Target, a cytoplasmic protein from Candidatus Methanoperedenaceae (possibly a single domain of it): MPVLKDIKQTIPELKPLLENDKVRLLDFKLQPGKKTAQHSHPDTAVYALNDQKLRFILPDDETKVVELKLGQAIWINAETHVVENIGKTEARGVVIELKK

Starting binder, a nanobody, numbered sequentially rather than by an antibody scheme: QVQLQESGGGLVQPGGSLRLSCSASGSTLTPNLMGWYRQALGKQRELVANIKIDGTIDYIDSVKGRFTISRDNAKNMVYLQMNSLKPEDTAVYFCNAEVPIPGNPNISKDYWGQGTQVTVSS

A model of the two together, with the target as the first chain:
Amino acid sequence: MPVLKDIKQTIPELKPLLENDKVRLLDFKLQPGKKTAQHSHPDTAVYALNDQKLRFILPDDETKVVELKLGQAIWINAETHVVENIGKTEARGVVIELKK
Amino acid sequence: QVQLQESGGGLVQPGGSLRLSCSASGSTLTPNLMGWYRQALGKQRELVANIKIDGTIDYIDSVKGRFTISRDNAKNMVYLQMNSLKPEDTAVYFCNAEVPIPGNPNISKDYWGQGTQVTVSS
């Protein structure tokens, strides 16, 4: 298993907004056609701040496509991934990581 | 579970035609989107054409008027008719399908075939 990295240290696309012993909120920005570095999240809720289409690339090369409209939210179980913006505009969102 | 199998690639002279086919097996759900990407030697994989379950089609500009994508939703098949082929169309062509995950309307599994070689050369 690859060693998991603290996302606040290596992922410029995810900026901390608020953190306590229960949650960490992150501001997500990703330009069209760009990928993040590989990073890990615990169980997470994501709230979309615009229409966006993302490809999540998992360590075993499995991929998922996540398509969100402004104001939609999804749940993502804990995973390690790269996020690619396969849409045509900047993707914006709030990522809410659950601690424990 | 879902397996994509391409066919129809080969060697053809400039101006020729090929028809690519791709079947998606092992899914109980009709893919939301099926499509074709290509990767030329030394280049990144690029979208060629895709077609949504509702029939909405998108093409890369360089193939418009020459390529036609179609799908058979009942059989989970996608086709790419490639006419007026040019040497620039030489690439490995990959089938792609986005299959919805039950209970998660915003998330699809993203599946890829192994690719089929298309070579346009005199």

The site lay on the target's strands, centred on Glu62 to Leu68 and flanked by Lys53, Arg55, Gln72 and Ile74. The binder's CDR3 loop ran alongside, with Asn106, Ser108 and Asp110 making backbone hydrogen bonds to target Glu67, Val65 and Thr63, respectively. Binder Glu98, Lys109 and Asp110 formed salt bridges with target Lys53, Glu62 and Arg55, in that order. All structures and effects described here were computed for the binding interface, not measured.

## Mutant 1: position 106

The CDR3 change p.Asn106Pro gave a predicted loss against the starting design, the initial running best. Proline kept the backbone bond to target Glu67 and the packing on Ile74, but lost asparagine's side-chain hydrogen bonds to Gln72 and the Glu67 backbone. It also stopped touching Leu68, so its compact ring may have fitted this surface less well.

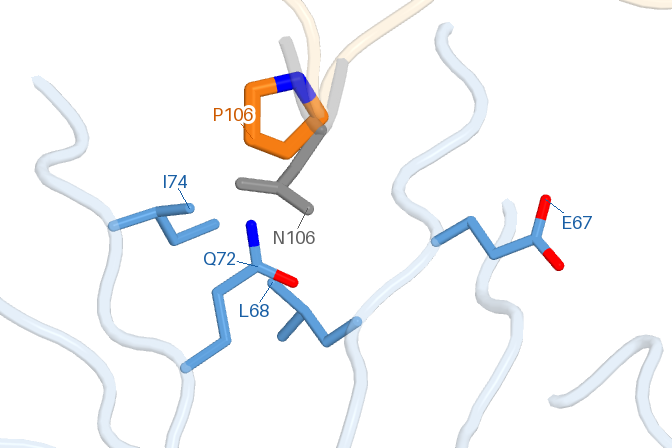
The p.Asn106Pro change near target Glu67, Leu68, Gln72 and Ile74, with the old side chain gray, the new one orange and target residues blue. Only one of the repeated predictions is pictured each time, with dashes for its possible hydrogen bonds; the text counts only contacts that most of the models share.

## Mutant 2: position 98

With p.Glu98Met, also in CDR3, the modelled interaction got much weaker. Glutamate had paired with target Lys53 and rested against Val65. Uncharged methionine cannot form that salt bridge, a plausible cause, although the mutant had no reliable modelled pose to inspect.

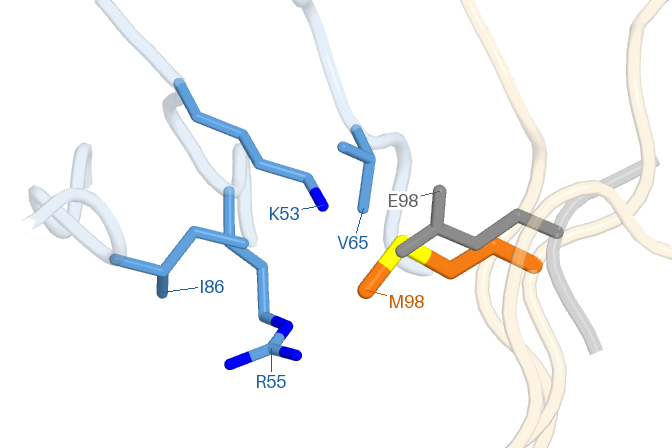
The p.Glu98Met change with target Lys53, Arg55, Val65 and Ile86.

## Mutant 3: position 106

After p.Asn106Thr, predicted binding was essentially unchanged. Threonine gave up the side-chain hydrogen bonds but kept the backbone bond to target Glu67 and contact with both Leu68 and Ile74. Elsewhere, binder Trp112 settled against target Arg55. Compared with proline, this suggested that nonpolar packing mattered more than asparagine's extra bonds.

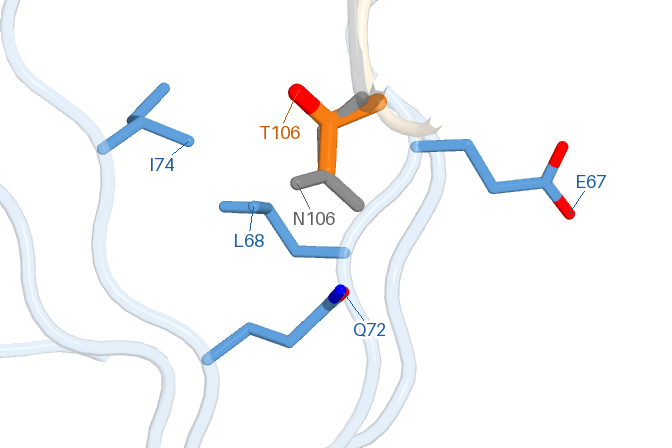
The p.Asn106Thr change beside target Glu67, Leu68, Gln72 and Ile74.

## Mutant 4: position 108

The change p.Ser108Gly was predicted to diminish binding. Serine had bonded through its backbone to target Val65, whereas the glycine mutant could not be placed with confidence. Glycine allows many backbone shapes and may have loosened the strand pairing.

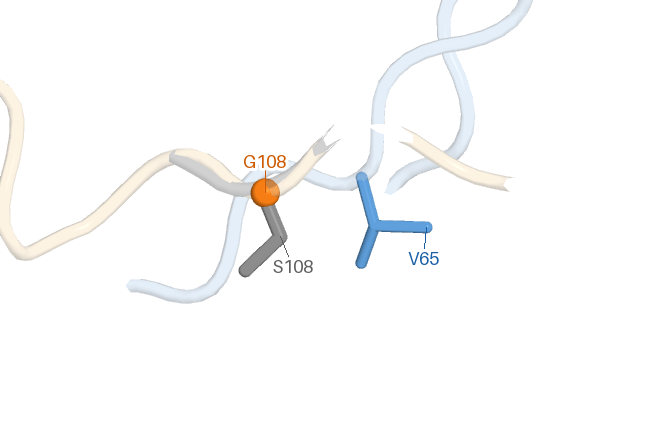
The p.Ser108Gly change next to target Val65.

## Mutant 5: position 101

In CDR3, p.Ile101Leu had no appreciable predicted effect. Neither isomer touched the target consistently, which probably explained the indifference. Binder Asp110 lost contact with target Lys64 at no evident cost.

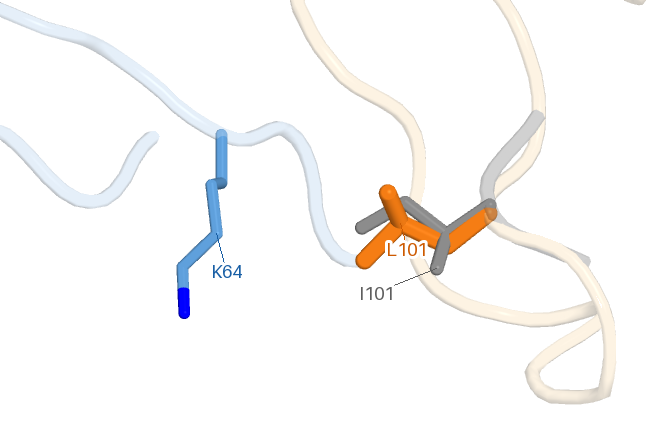
The p.Ile101Leu change with target Lys64.

## Mutant 6: position 109

Predicted binding held level with p.Lys109Met. The salt bridge to target Glu62 disappeared, but methionine still lay against that residue and also reached Lys64. Charged side chains have nonpolar stems, and packing along them may have offset the missing attraction.

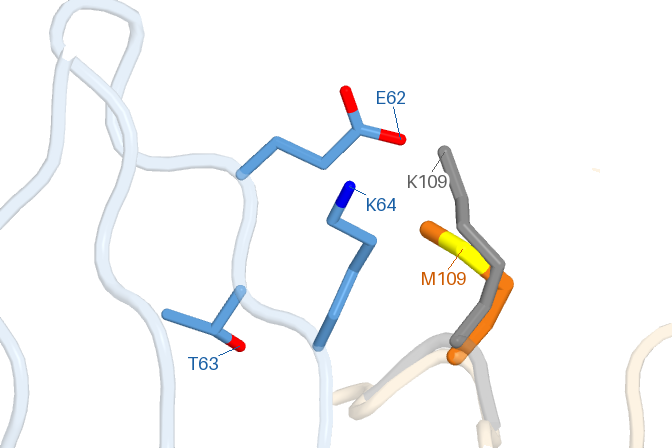
The p.Lys109Met change beside target Glu62, Thr63 and Lys64.

## Mutant 7: position 110

For p.Asp110Met, the predicted effect was neutral. Aspartate had bridged to target Arg55, hydrogen-bonded to Thr63 and packed along Thr63 to Val65. Methionine retained only the Val65 contact. A new salt bridge between Lys52, in the binder's CDR2, and target Glu67 may have compensated.

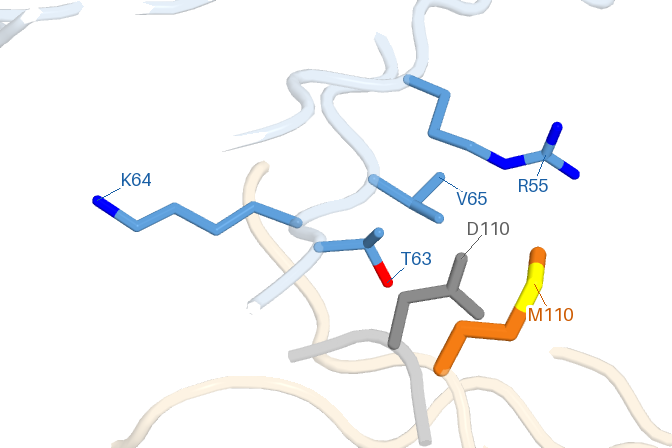
The p.Asp110Met change with target Arg55, Thr63, Lys64 and Val65.

## Mutant 8: position 107

The change p.Ile107Val left the modelled interaction about as strong as before. Valine kept the packing on target Lys64 and added Val66. Both residues are branched, hydrophobic and comfortable in strands, so they probably served similarly.

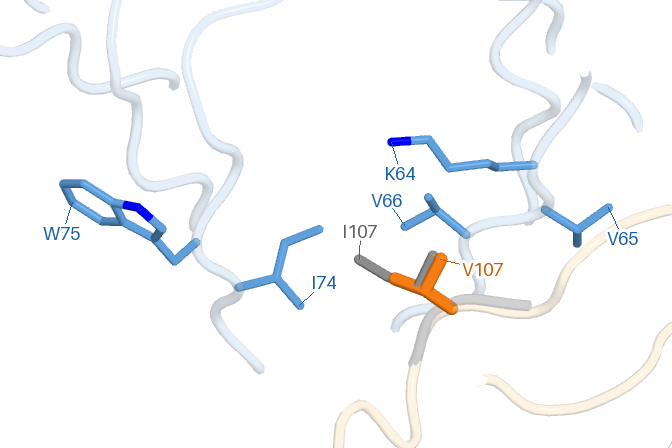
The p.Ile107Val change near target Lys64, Val65, Val66, Ile74 and Trp75.

## Mutant 9: position 98

A large predicted loss followed p.Glu98Tyr. As with methionine, no dependable pose emerged. Aliphatic and aromatic replacements had now both fared badly, pointing to a need for the negative charge facing target Lys53.

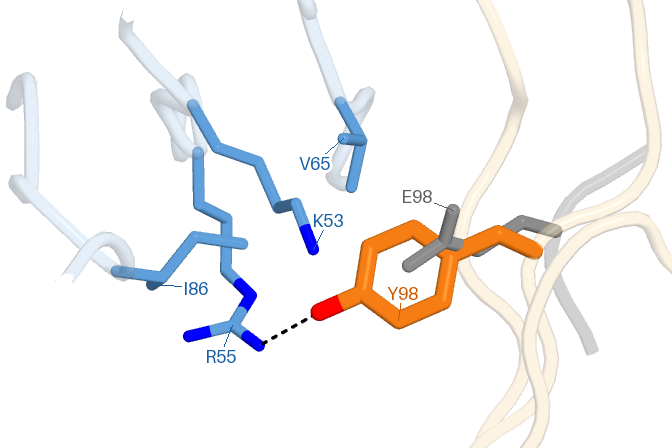
The p.Glu98Tyr change with target Lys53, Arg55, Val65 and Ile86.

## Mutant 10: position 108

The change p.Ser108Tyr was predicted to boost binding, and this mutant became the running best. Tyrosine preserved the backbone bond to target Val65 and added packing against that hydrophobic residue. Binder Lys52 also paired with target Glu67, and binder Trp112 met Arg55, so part of the benefit may have been indirect.

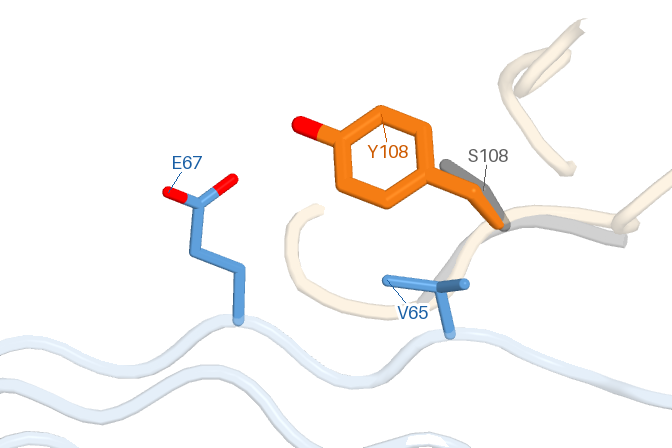
The p.Ser108Tyr change beside target Val65 and Glu67.

## Mutant 11: position 108

Predicted binding was reduced by p.Tyr108Glu. The backbone bond survived, but the packing on target Val65 and the bridge from binder Lys52 to Glu67 did not. Binder Glu98 no longer sat close to the like-charged Glu67, yet that relief was apparently insufficient. A carboxylate probably suited Val65 less well than a ring.

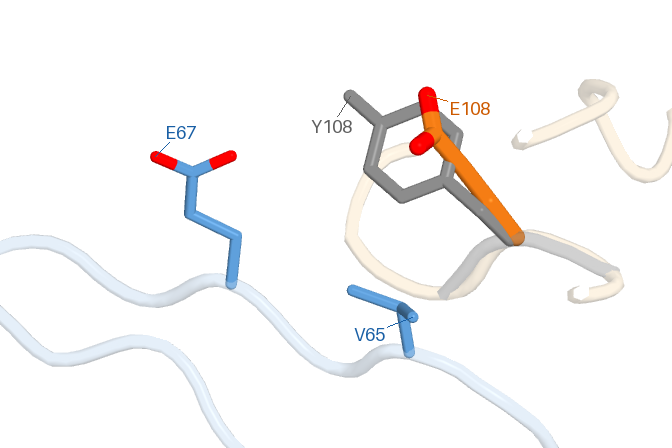
The p.Tyr108Glu change beside target Val65 and Glu67.

## Mutant 12: position 106

The predicted effect of p.Asn106Asp was strongly negative. Aspartate still bonded to target Gln72 and paired backbones with Glu67, but lost the other Glu67 bond and the packing on Leu68 and Ile74. Though shaped like asparagine, it carries a charge that probably sat poorly among acidic and hydrophobic neighbours.

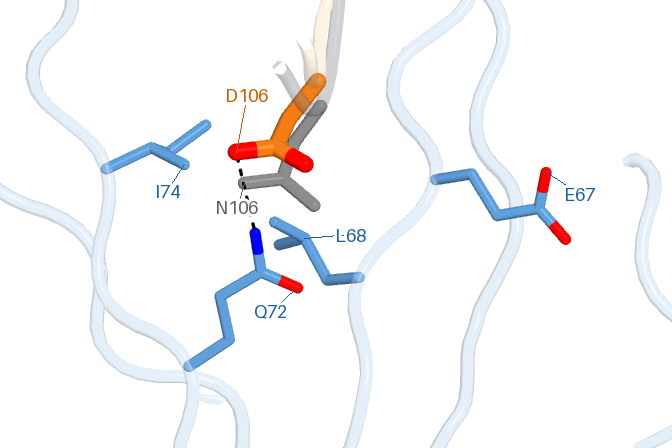
The p.Asn106Asp change near target Glu67, Leu68, Gln72 and Ile74.

## Mutant 13: position 33

In CDR1, p.Leu33Trp produced neither a predicted gain nor a loss. Leucine had only grazed target Lys53. Tryptophan hydrogen-bonded to Glu67, but binder Lys52 lost its bridge to that same residue, so one interaction may simply have replaced another.

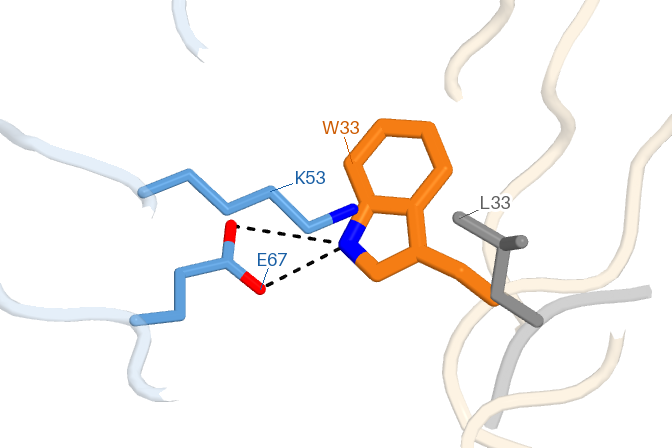
The p.Leu33Trp change with target Lys53 and Glu67.

## Mutant 14: position 110

The modelled interaction became far weaker with p.Asp110Ala. Alanine kept the backbone bond and packing at target Thr63, but lost the side-chain bond there, the Arg55 bridge and contact with Lys64 and Val65. Binder Trp112 also left Arg55. Since methionine had been tolerated, albeit before Tyr108 was present, lost reach toward Val65 may have mattered alongside lost charge.

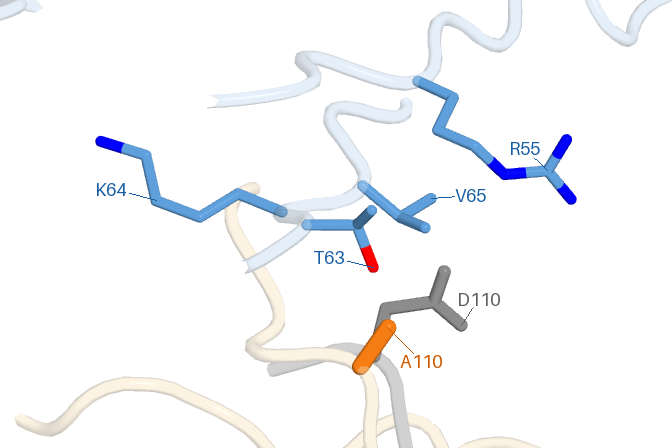
The p.Asp110Ala change with target Arg55, Thr63, Lys64 and Val65.

## Mutant 15: position 104

With p.Asn104Arg in CDR3, predicted binding was improved, and the change joined Tyr108 in the running best. Asparagine had made no lasting contact, whereas arginine hydrogen-bonded to the backbone of target Trp75. Its long side chain, tipped with hydrogen-bond donors, probably spanned a gap that asparagine could not.

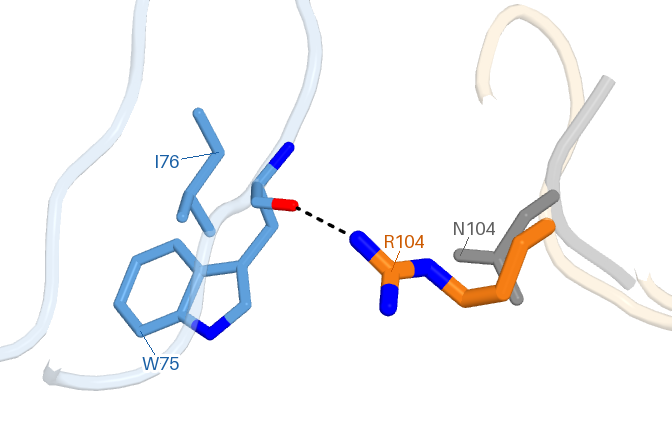
The p.Asn104Arg change near target Trp75 and Ile76.

## Mutant 16: position 108

The change p.Tyr108Trp was predicted to diminish binding sharply. Tryptophan kept the backbone bond and packing at target Val65 and also touched Glu67, which was no longer close to binder Glu98. These contacts did not explain the loss, though the larger ring may have been awkward to accommodate.

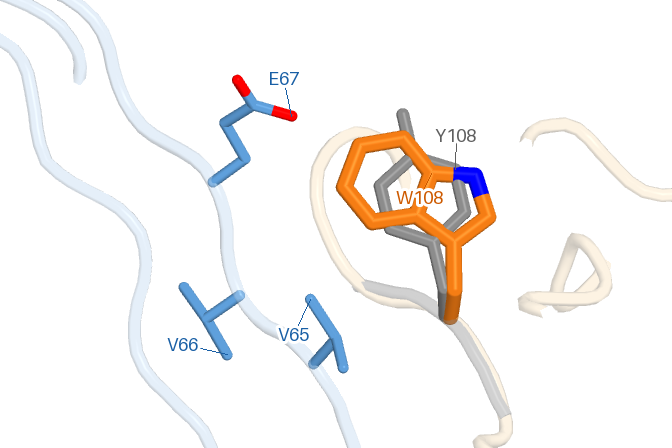
The p.Tyr108Trp change beside target Val65, Val66 and Glu67.

## Mutant 17: position 33

Predicted binding stayed about the same with p.Leu33Thr. Like leucine, threonine merely brushed target Lys53. Large and small side chains had both been tolerated, suggesting that this position contributed little.

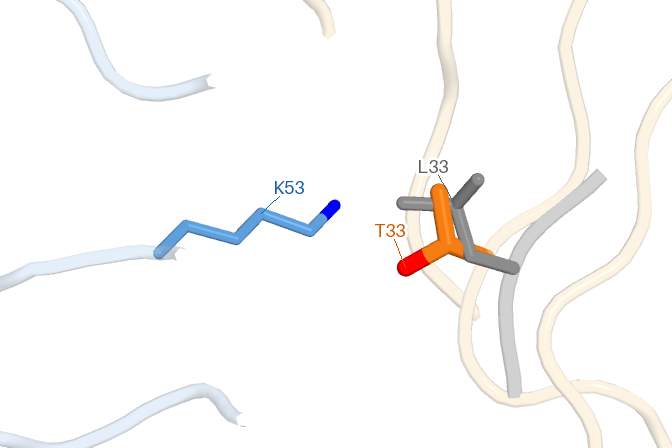
The p.Leu33Thr change with target Lys53.

## Mutant 18: position 110

A predicted gain came with p.Asp110Glu, which entered the running best alongside Arg104 and Tyr108. Glutamate kept the bridge to target Arg55, hydrogen bonding to Thr63 and contact with Val65. Its extra methylene may have improved the fit, since it now also packed on Arg55. This apparently outweighed losing its own Lys64 contact, binder Trp112's contact with Arg55 and binder Asn106's bond to Gln72.

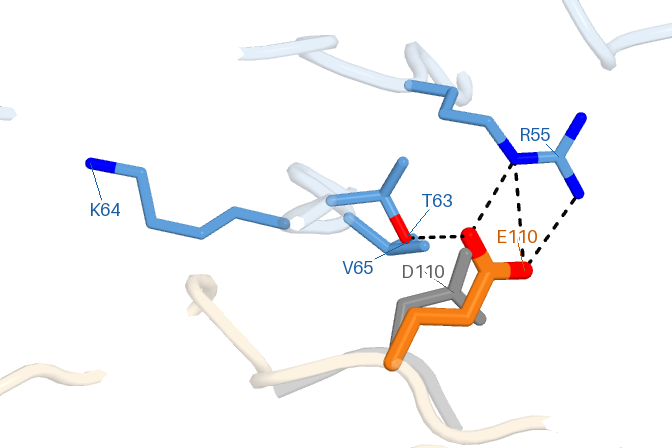
The p.Asp110Glu change with target Arg55, Thr63, Lys64 and Val65.

## Mutant 19: position 101

On the updated running best, p.Ile101Leu left predicted binding effectively unchanged. Isoleucine had skimmed target Lys64, and leucine made no persistent contact. Binder Asn106 regained target Gln72 while binder Ile107 lost Ile74, shifts that may have cancelled.

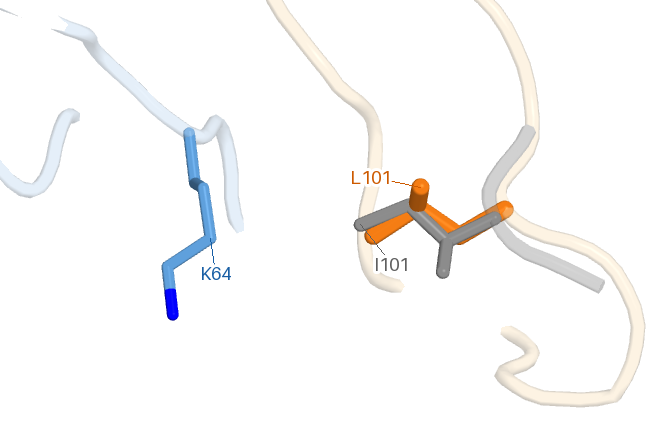
The p.Ile101Leu change with target Lys64.

## The resulting design and its site

The best design overall carried p.Asn104Arg + p.Ser108Tyr + p.Asp110Glu, a large predicted gain over the start: QVQLQESGGGLVQPGGSLRLSCSASGSTLTPNLMGWYRQALGKQRELVANIKIDGTIDYIDSVKGRFTISRDNAKNMVYLQMNSLKPEDTAVYFCNAEVPIPGRPNIYKEYWGQGTQVTVSS

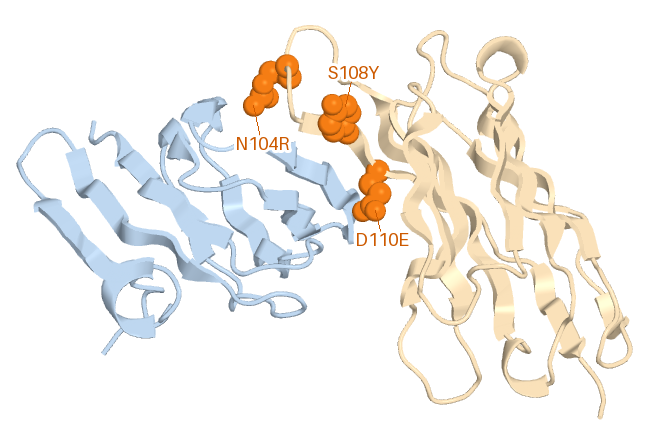
The whole final complex, with the target pale blue, the binder pale orange and side chains that differ from the start shown as orange spheres.

In this confidently modelled interface, binder residues 106, 108 and 110 still paired backbones with the target strand. Tyr108's packing on target Val65 was no longer evident, leaving its exact role uncertain. Outside CDR3, binder Tyr37, Lys52 and Asp58 engaged target Arg55, Glu67 and Lys88, respectively, though none was varied.

The predictions favored preserving that backbone pairing and surrounding it with well-fitted side chains. They favored glutamate at binder position 98 facing target Lys53, glutamate at 110 reaching Arg55 and Val65, arginine at 104 reaching the Trp75 backbone, and tyrosine at 108 beside Val65. Position 106 suited a neutral residue able to touch target Leu68, such as asparagine or threonine. Position 107 accepted either branched hydrophobic residue, 109 accepted lysine or methionine, and 33 and 101 tolerated the changes tried. The choices to avoid, according to the predictions, were methionine or tyrosine at 98, proline or aspartate at 106, glycine, glutamate or tryptophan at 108, and alanine at 110.